The target is the negative regulator GrlR from Enterobacterales: MKDGIYRVTFDSNQNDYGFGIVTVRNGSINGGDHTCYYQGVFVGDKVDLRVVTYNKNNTSVFGDLDKFNLDLSFREMPGGAVFDGCVSGRSDLKLKGSMHFLDDAV

The starting binder is a 113-residue nanobody, numbered sequentially along its chain: QVQLVESGGGLVQPGRSLRLSCAASGYPIGDLIAAWYRQAPGKQRELVASIWDDGSTRYADSVKGRFTISRDNGKNTVYLQMNSLKPEDTAVYYCNVAPELYWGQGTQVTVSS

Predicted structure:
Amino acid sequence: MKDGIYRVTFDSNQNDYGFGIVTVRNGSINGGDHTCYYQGVFVGDKVDLRVVTYNKNNTSVFGDLDKFNLDLSFREMPGGAVFDGCVSGRSDLKLKGSMHFLDDAV
Amino acid sequence: QVQLVESGGGLVQPGRSLRLSCAASGYPIGDLIAAWYRQAPGKQRELVASIWDDGSTRYADSVKGRFTISRDNGKNTVYLQMNSLKPEDTAVYYCNVAPELYWGQGTQVTVSS
């Protein structure tokens, strides 16, 4: 995964849609949206992404889950990547999305 | 490079039907989320319908029961069947593949007497 700043867009099978910003650097991925922040490390094409709600007035795309991990697989695409996976331990809570490269980080 | 080309737009009378097509080239899209968006003059682009690789679909409330999204992975193509068209459906319709990553050029749909 190329280092840089990405816009992420994601859709869940719980009929929720979201978008945010992440930074990829040296095999780590960190970022957030208006509801949650995210932290993870790439191991090959996979990430165990920690997601934490910081905005108590909003809910995540999985409703009442305030803190959870996502088991994600990434596939590089021209201009970015796509990803899919589920909440760790909850394969019924699925998420798919894309990352669109925006710019280099400083 | 993934390329998306929409077709099937045009001018139609209220109550008629149109079928939009989005032909993808350069990459097989069958395992990606596909969607149709529309943008009317002076308005923000809005989701009309989406389809996951497992065939599950989602629709904007304004089009439920009238529009149907589908795909034919053998033709690498996504469709939007638009029935019972209303003047409010007038917009440029855009094909999207891999949530907001790849976009077509758009096709104009005009519903007018």

The site on GrlR is mostly β-strand, with charged residues such as R7, D11, R75 and K96, a hydrophobic V82, and a loop bearing M77 and P78. Every structure and every statement about binding here comes from computation, not experiment. All mutations are in the nanobody, and each variant is made from and compared with the parent sequence, the best design up to that point.

What does T57->A do in CDR2? Prediction: the mutation is tolerated. Neither threonine nor alanine makes steady contact with GrlR, so the interface has little to lose or gain. The parent sequence stays.

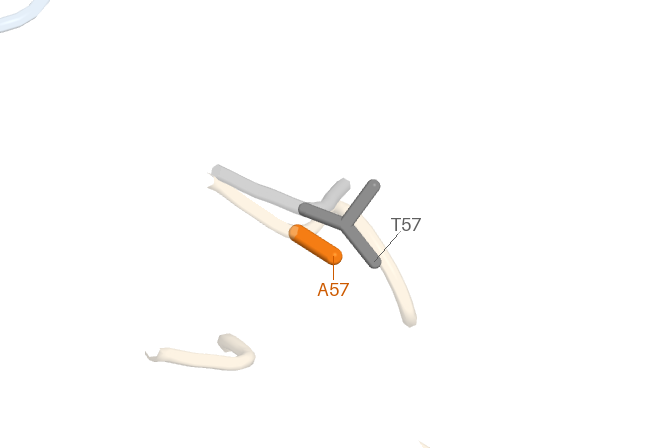
T57->A, with the old side chain gray and the new one orange; target residues, blue in the close-ups, are too distant to appear here. Throughout, dashed lines are the polar contacts of just the one model drawn; the text follows the consensus of the predictions, so the two can differ.

How does L32->M in CDR1 fare together with R58->M in CDR2? Prediction: affinity is much lower, and the model cannot place the variant reliably. In the parent, L32 rests on the target's V82, while R58 forms a salt bridge with target D11 and hydrogen bonds to the backbone of target N15. Methionine can replace neither polar interaction, a plausible cause, though L32->M may share the blame.

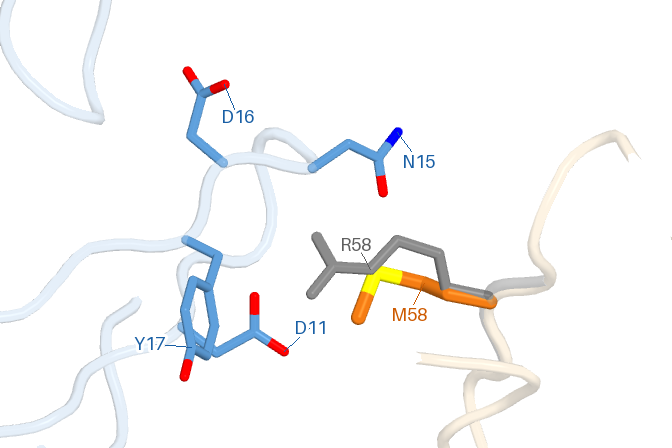
R58->M, laid onto the parent's pose, near target D11, N15 and Y17.

What about L32->F with Y102->F in CDR3? Prediction: the pair is severely damaging and leaves the binding pose uncertain. A rigid ring may fit poorly where leucine meets the target's V82. The parent's Y102 touches target M77 and hydrogen bonds to the backbone of target P78, a bond phenylalanine cannot make. Either change could matter.

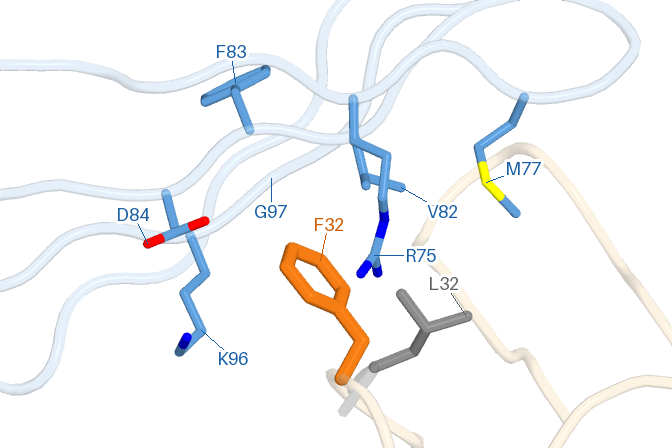
L32->F among target R75, M77, V82 and K96.

What happens when CDR1 takes Y27->W and D31->G? Prediction: affinity is about the same. The larger W27 keeps the contact with target M77 and reaches P78, and the binder's L32 now touches M77 as well. G31 gives up the salt bridge to target R75 and only grazes R75 and K96. Added packing may offset the lost charge pair. The parent sequence is kept.

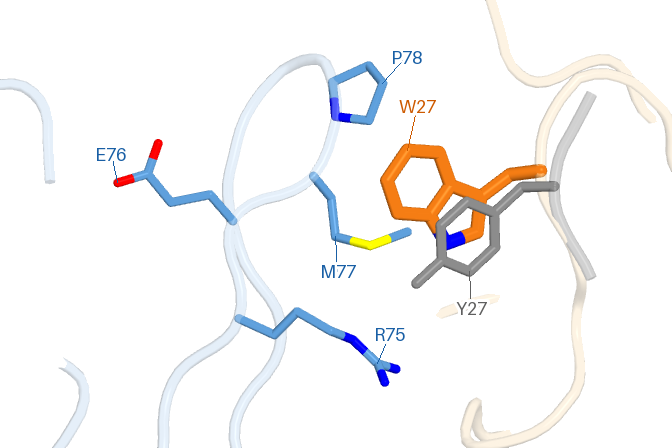
Y27->W beside target R75, M77 and P78.

How does CDR3 respond to L101->I with Y102->F? Prediction: affinity falls sharply, and no dependable pose emerges. The parent's L101 lies against target S98 and H100. Isoleucine branches closer to the backbone and may fit differently there, while F102 again lacks the hydroxyl for bonding to target P78. The two effects cannot be separated.

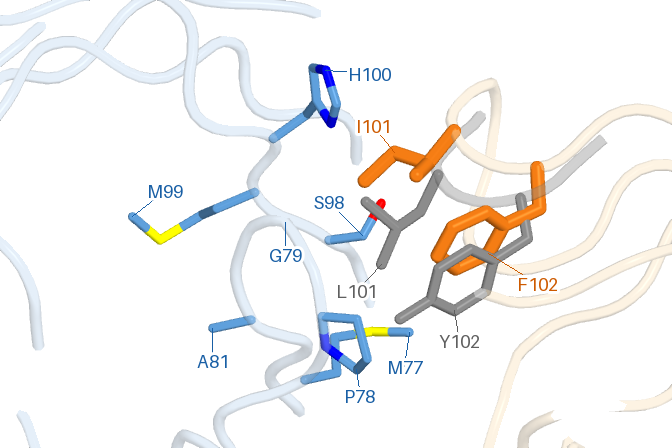
L101->I and Y102->F near target M77, P78, S98 and H100.

What comes of pairing Y27->F with E100->G? Prediction: affinity is higher, and this variant becomes the parent sequence. F27 sits on target M77 as tyrosine did. G100 sheds glutamate's salt bridge to target R7 and hydrogen bond to target Y17, merely brushing T9 and S98. The binder's W52 also loses its hydrogen bond to target D11.

In exchange, framework residue V2 meets target P78, and the binder's D31 gains a backbone hydrogen bond to target K96. A subtle reseating of the nanobody may be responsible, but the contacts do not clearly explain the gain.

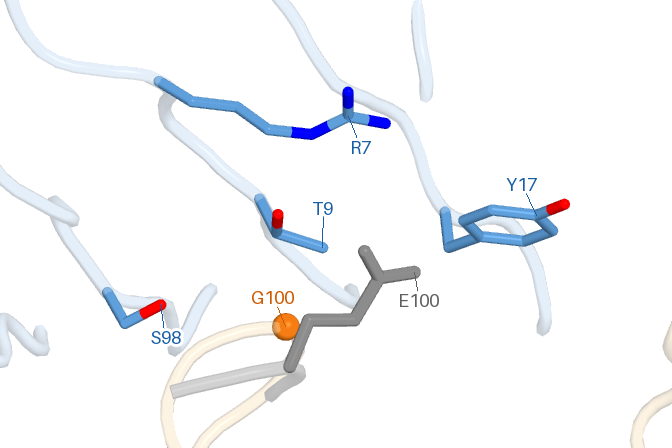
E100->G facing target R7, T9, Y17 and S98.

What is the effect of L32->Q with P99->N? Prediction: the combination is damaging. Q32 still touches target V82. N99 gives up proline's packing against target T9, keeps the contacts with G97 and S98, and hydrogen bonds to D11 and the backbone of K96. The binder's A98 adds a backbone hydrogen bond to target S98. Polar groups must shed water to enter an interface, and the new bonds may not repay that cost at these formerly nonpolar positions.

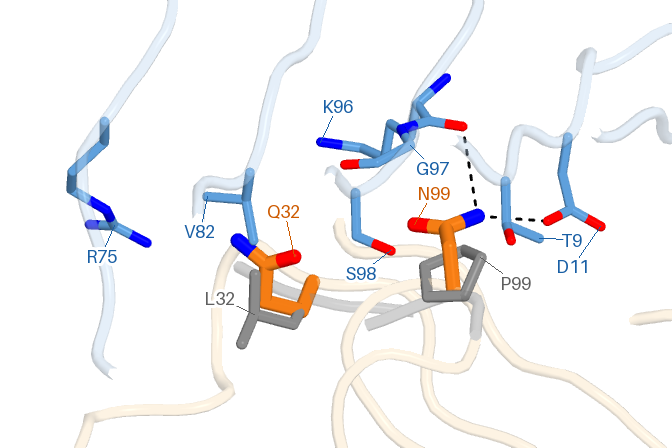
P99->N and L32->Q with target T9, D11, V82 and K96.

And F27->L with P99->K? Prediction: affinity is far lower, with no trustworthy placement on the target. Leucine removes the aromatic ring from target M77. Lysine puts a long, charged chain where compact proline lies against target T9 and G97. Either could upset the fit.

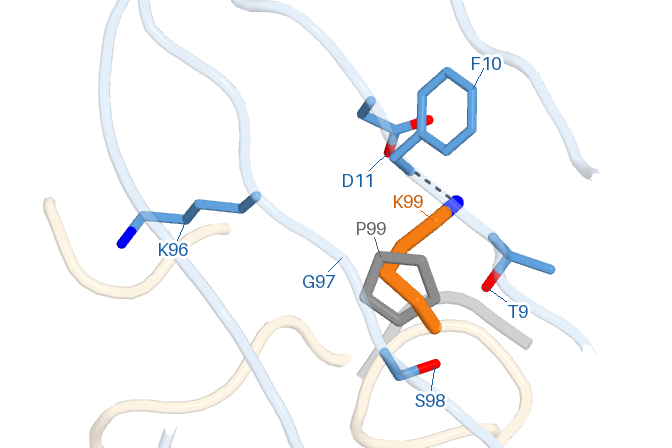
P99->K near target T9, D11, K96 and G97.

What does P99->V do alone? Prediction: it is advantageous, and V99 is carried forward. Valine retains the packing against target T9 and G97 and the backbone hydrogen bond to S98, and it also reaches F10. The binder's A98 gains a backbone hydrogen bond to target S98 and its L101 meets target M77, although W52 loses touch with target K94. Valine is nonpolar and favors an extended backbone, which probably suits a stretch of CDR3 lying along a target strand.

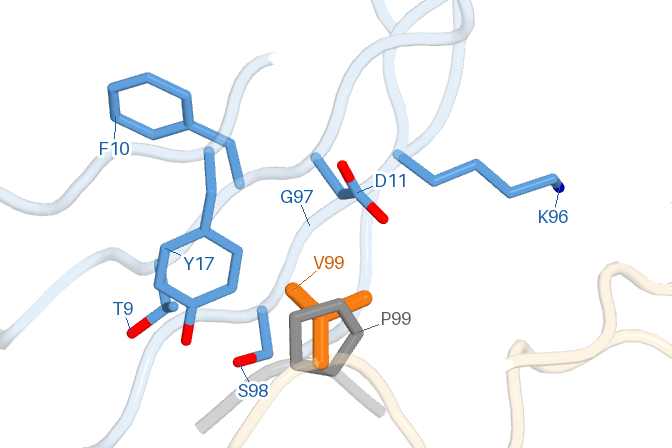
P99->V against target T9, F10, G97 and S98.

How does A98->P play out next door? Prediction: it is strongly damaging. Proline touches target M77 and V82, but alanine's backbone hydrogen bond to target S98 is gone, and the binder's V99 loses its packing against target T9, F10 and G97. New contacts from the binder's L47 to target Y17, and from W52 to target D11 and L95, do not compensate. With no backbone NH and a constrained ring, proline likely pulls this stretch away from the strand.

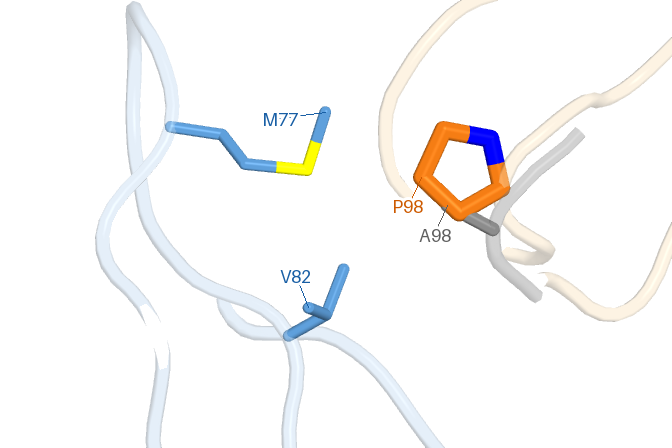
A98->P beside target M77 and V82.

What does Y102->F do by itself? Prediction: affinity is lower. The ring stays on target M77, but the hydrogen bond to the backbone of target P78 disappears. Since only a hydroxyl is removed, that bond is the likely reason, and its loss may have contributed in the earlier pairs containing this mutation.

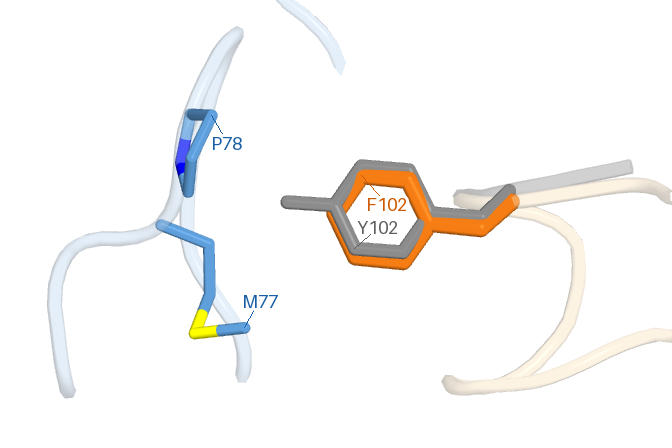
Y102->F next to target M77 and P78.

What about L101->Y? Prediction: affinity drops steeply. Tyrosine keeps leucine's contacts with target M77, S98 and H100, adds G80 and M99, and hydrogen bonds to the backbone of P78 and G80. The binder's W52 and V99 also pick up target K94 and D11, respectively. However, its V2 loses contact with target P78, and its Y102 loses the hydrogen bond to that same residue. The bulkier ring seems to displace useful neighbors, so a longer set of contacts need not mean a better fit.

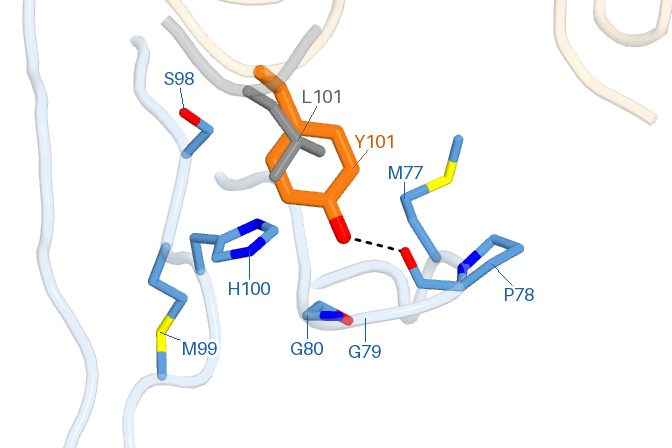
L101->Y among target M77, P78, G80, S98 and H100.

How do I33->V and D53->M fare together? Prediction: they are highly damaging, and the pose can no longer be trusted. Both parent residues engage target K96, I33 by packing and D53 through a salt bridge. Shortening one and removing the other's charge probably loosens the hold on this lysine.

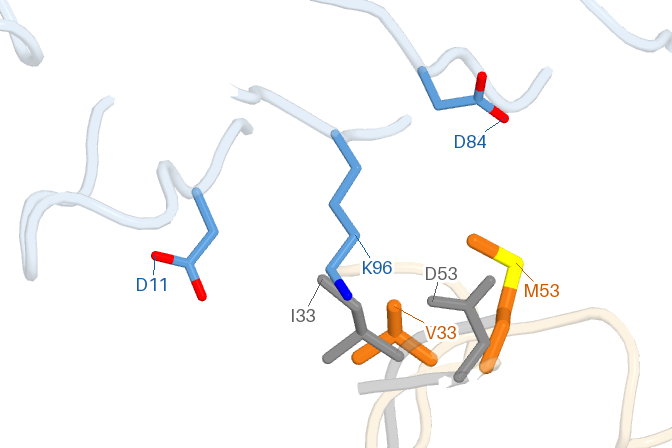
I33->V and D53->M near target D11, D84 and K96.

What follows from D53->A with Y102->F? Prediction: affinity is much lower, and the model settles on no convincing pose. Alanine cannot form the salt bridge to target K96, nor phenylalanine the hydrogen bond to target P78. Y102->F alone is milder in this same parent, which suggests that losing D53 carries a cost of its own.

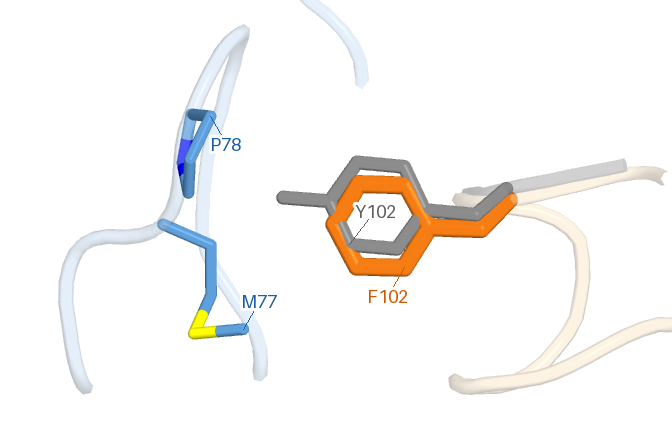
Y102->F alongside target M77 and P78.

What does the reversion F27->Y do? Prediction: it is damaging. Tyrosine keeps the contact with target M77, adds P78 and hydrogen bonds to R75, so the contacts do not account for the decline. The comparison does isolate a preference for phenylalanine in this background, and F27 stays.

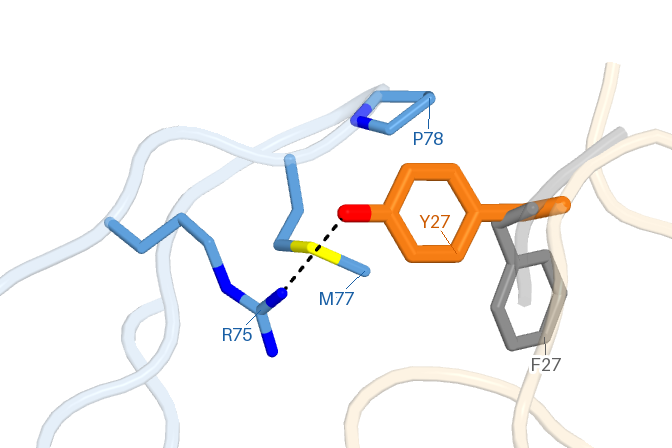
F27->Y near target R75, M77 and P78.

What happens with G30->S in CDR1 and the reversion G100->E? Prediction: affinity is higher, making this the new parent sequence. Where glycine only skims target S98, E100 restores the salt bridge to R7, hydrogen bonds to Y17 and lies against T9 and Y17. The binder's V99 now reaches target Y17 too. Position 30 has no steady target contact before or after. Glutamate offers the more visible explanation, but serine could help by shaping CDR1, and the earlier gain with G100 shows that context matters.

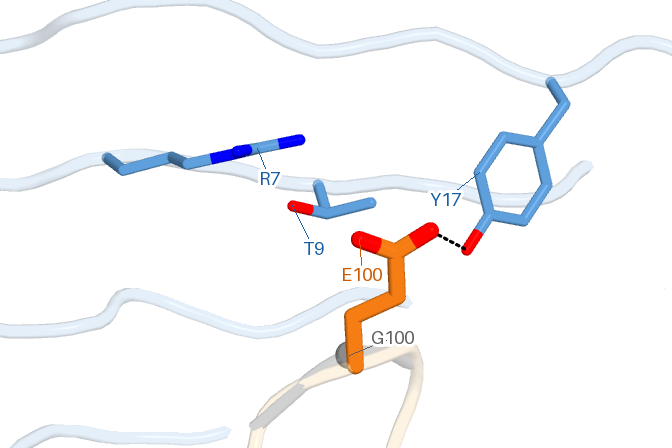
G100->E facing target R7, T9 and Y17.

How does D31->N with V99->S compare? Prediction: affinity is lower. N31 keeps the backbone hydrogen bond to target K96 but loses the salt bridge to R75. S99 holds on to target G97 and S98 while losing T9, F10 and Y17. The binder's R58 also loses its salt bridge to target D11, gaining a hydrogen bond to the backbone of N15. Lost charge pairing and lost packing may both contribute.

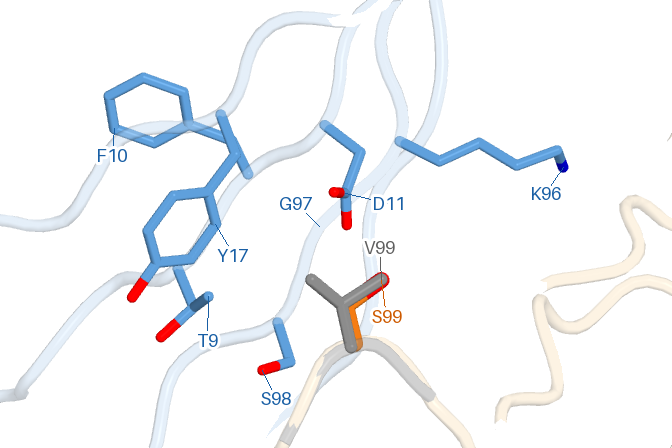
V99->S with target T9, F10, Y17, G97 and S98.

The best design overall carries Y27->F, G30->S and P99->V, with E100 back in place. Its predicted affinity is much higher than the starting binder's, and its interface is modelled with confidence: QVQLVESGGGLVQPGRSLRLSCAASGFPISDLIAAWYRQAPGKQRELVASIWDDGSTRYADSVKGRFTISRDNGKNTVYLQMNSLKPEDTAVYYCNVAVELYWGQGTQVTVSS

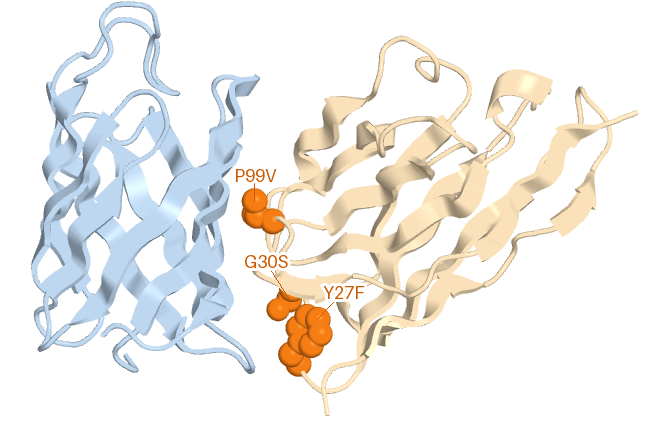
The whole final complex, with GrlR pale blue, the nanobody pale orange and side chains that differ from the start as orange spheres.

For GrlR, the predictions favor a CDR3 that lies close along the target strand. The binder's A98 and V99 make backbone hydrogen bonds to target S98, and the compact, nonpolar valine covers T9, F10, Y17 and G97. Around the target's M77 and P78, the preferred binder residues are phenylalanine at 27, leucine at 101 and tyrosine, with its hydroxyl, at 102.

The favored design also pairs charges: binder D31 with target R75, D53 with K96, R58 with D11 and E100 with R7. These are tested only in combinations, and variants lacking D31 or E100 can hold up. The binder's L32 and I33 supply aliphatic packing against target V82 and K96, while W52, never mutated, covers target D11, S12, N13 and K96.

The predictions argue against proline at binder position 98, tyrosine at 101 and phenylalanine at 102. More tentatively, they disfavor polar residues at 99, replacing L32, and removing the charge at 53 or 58.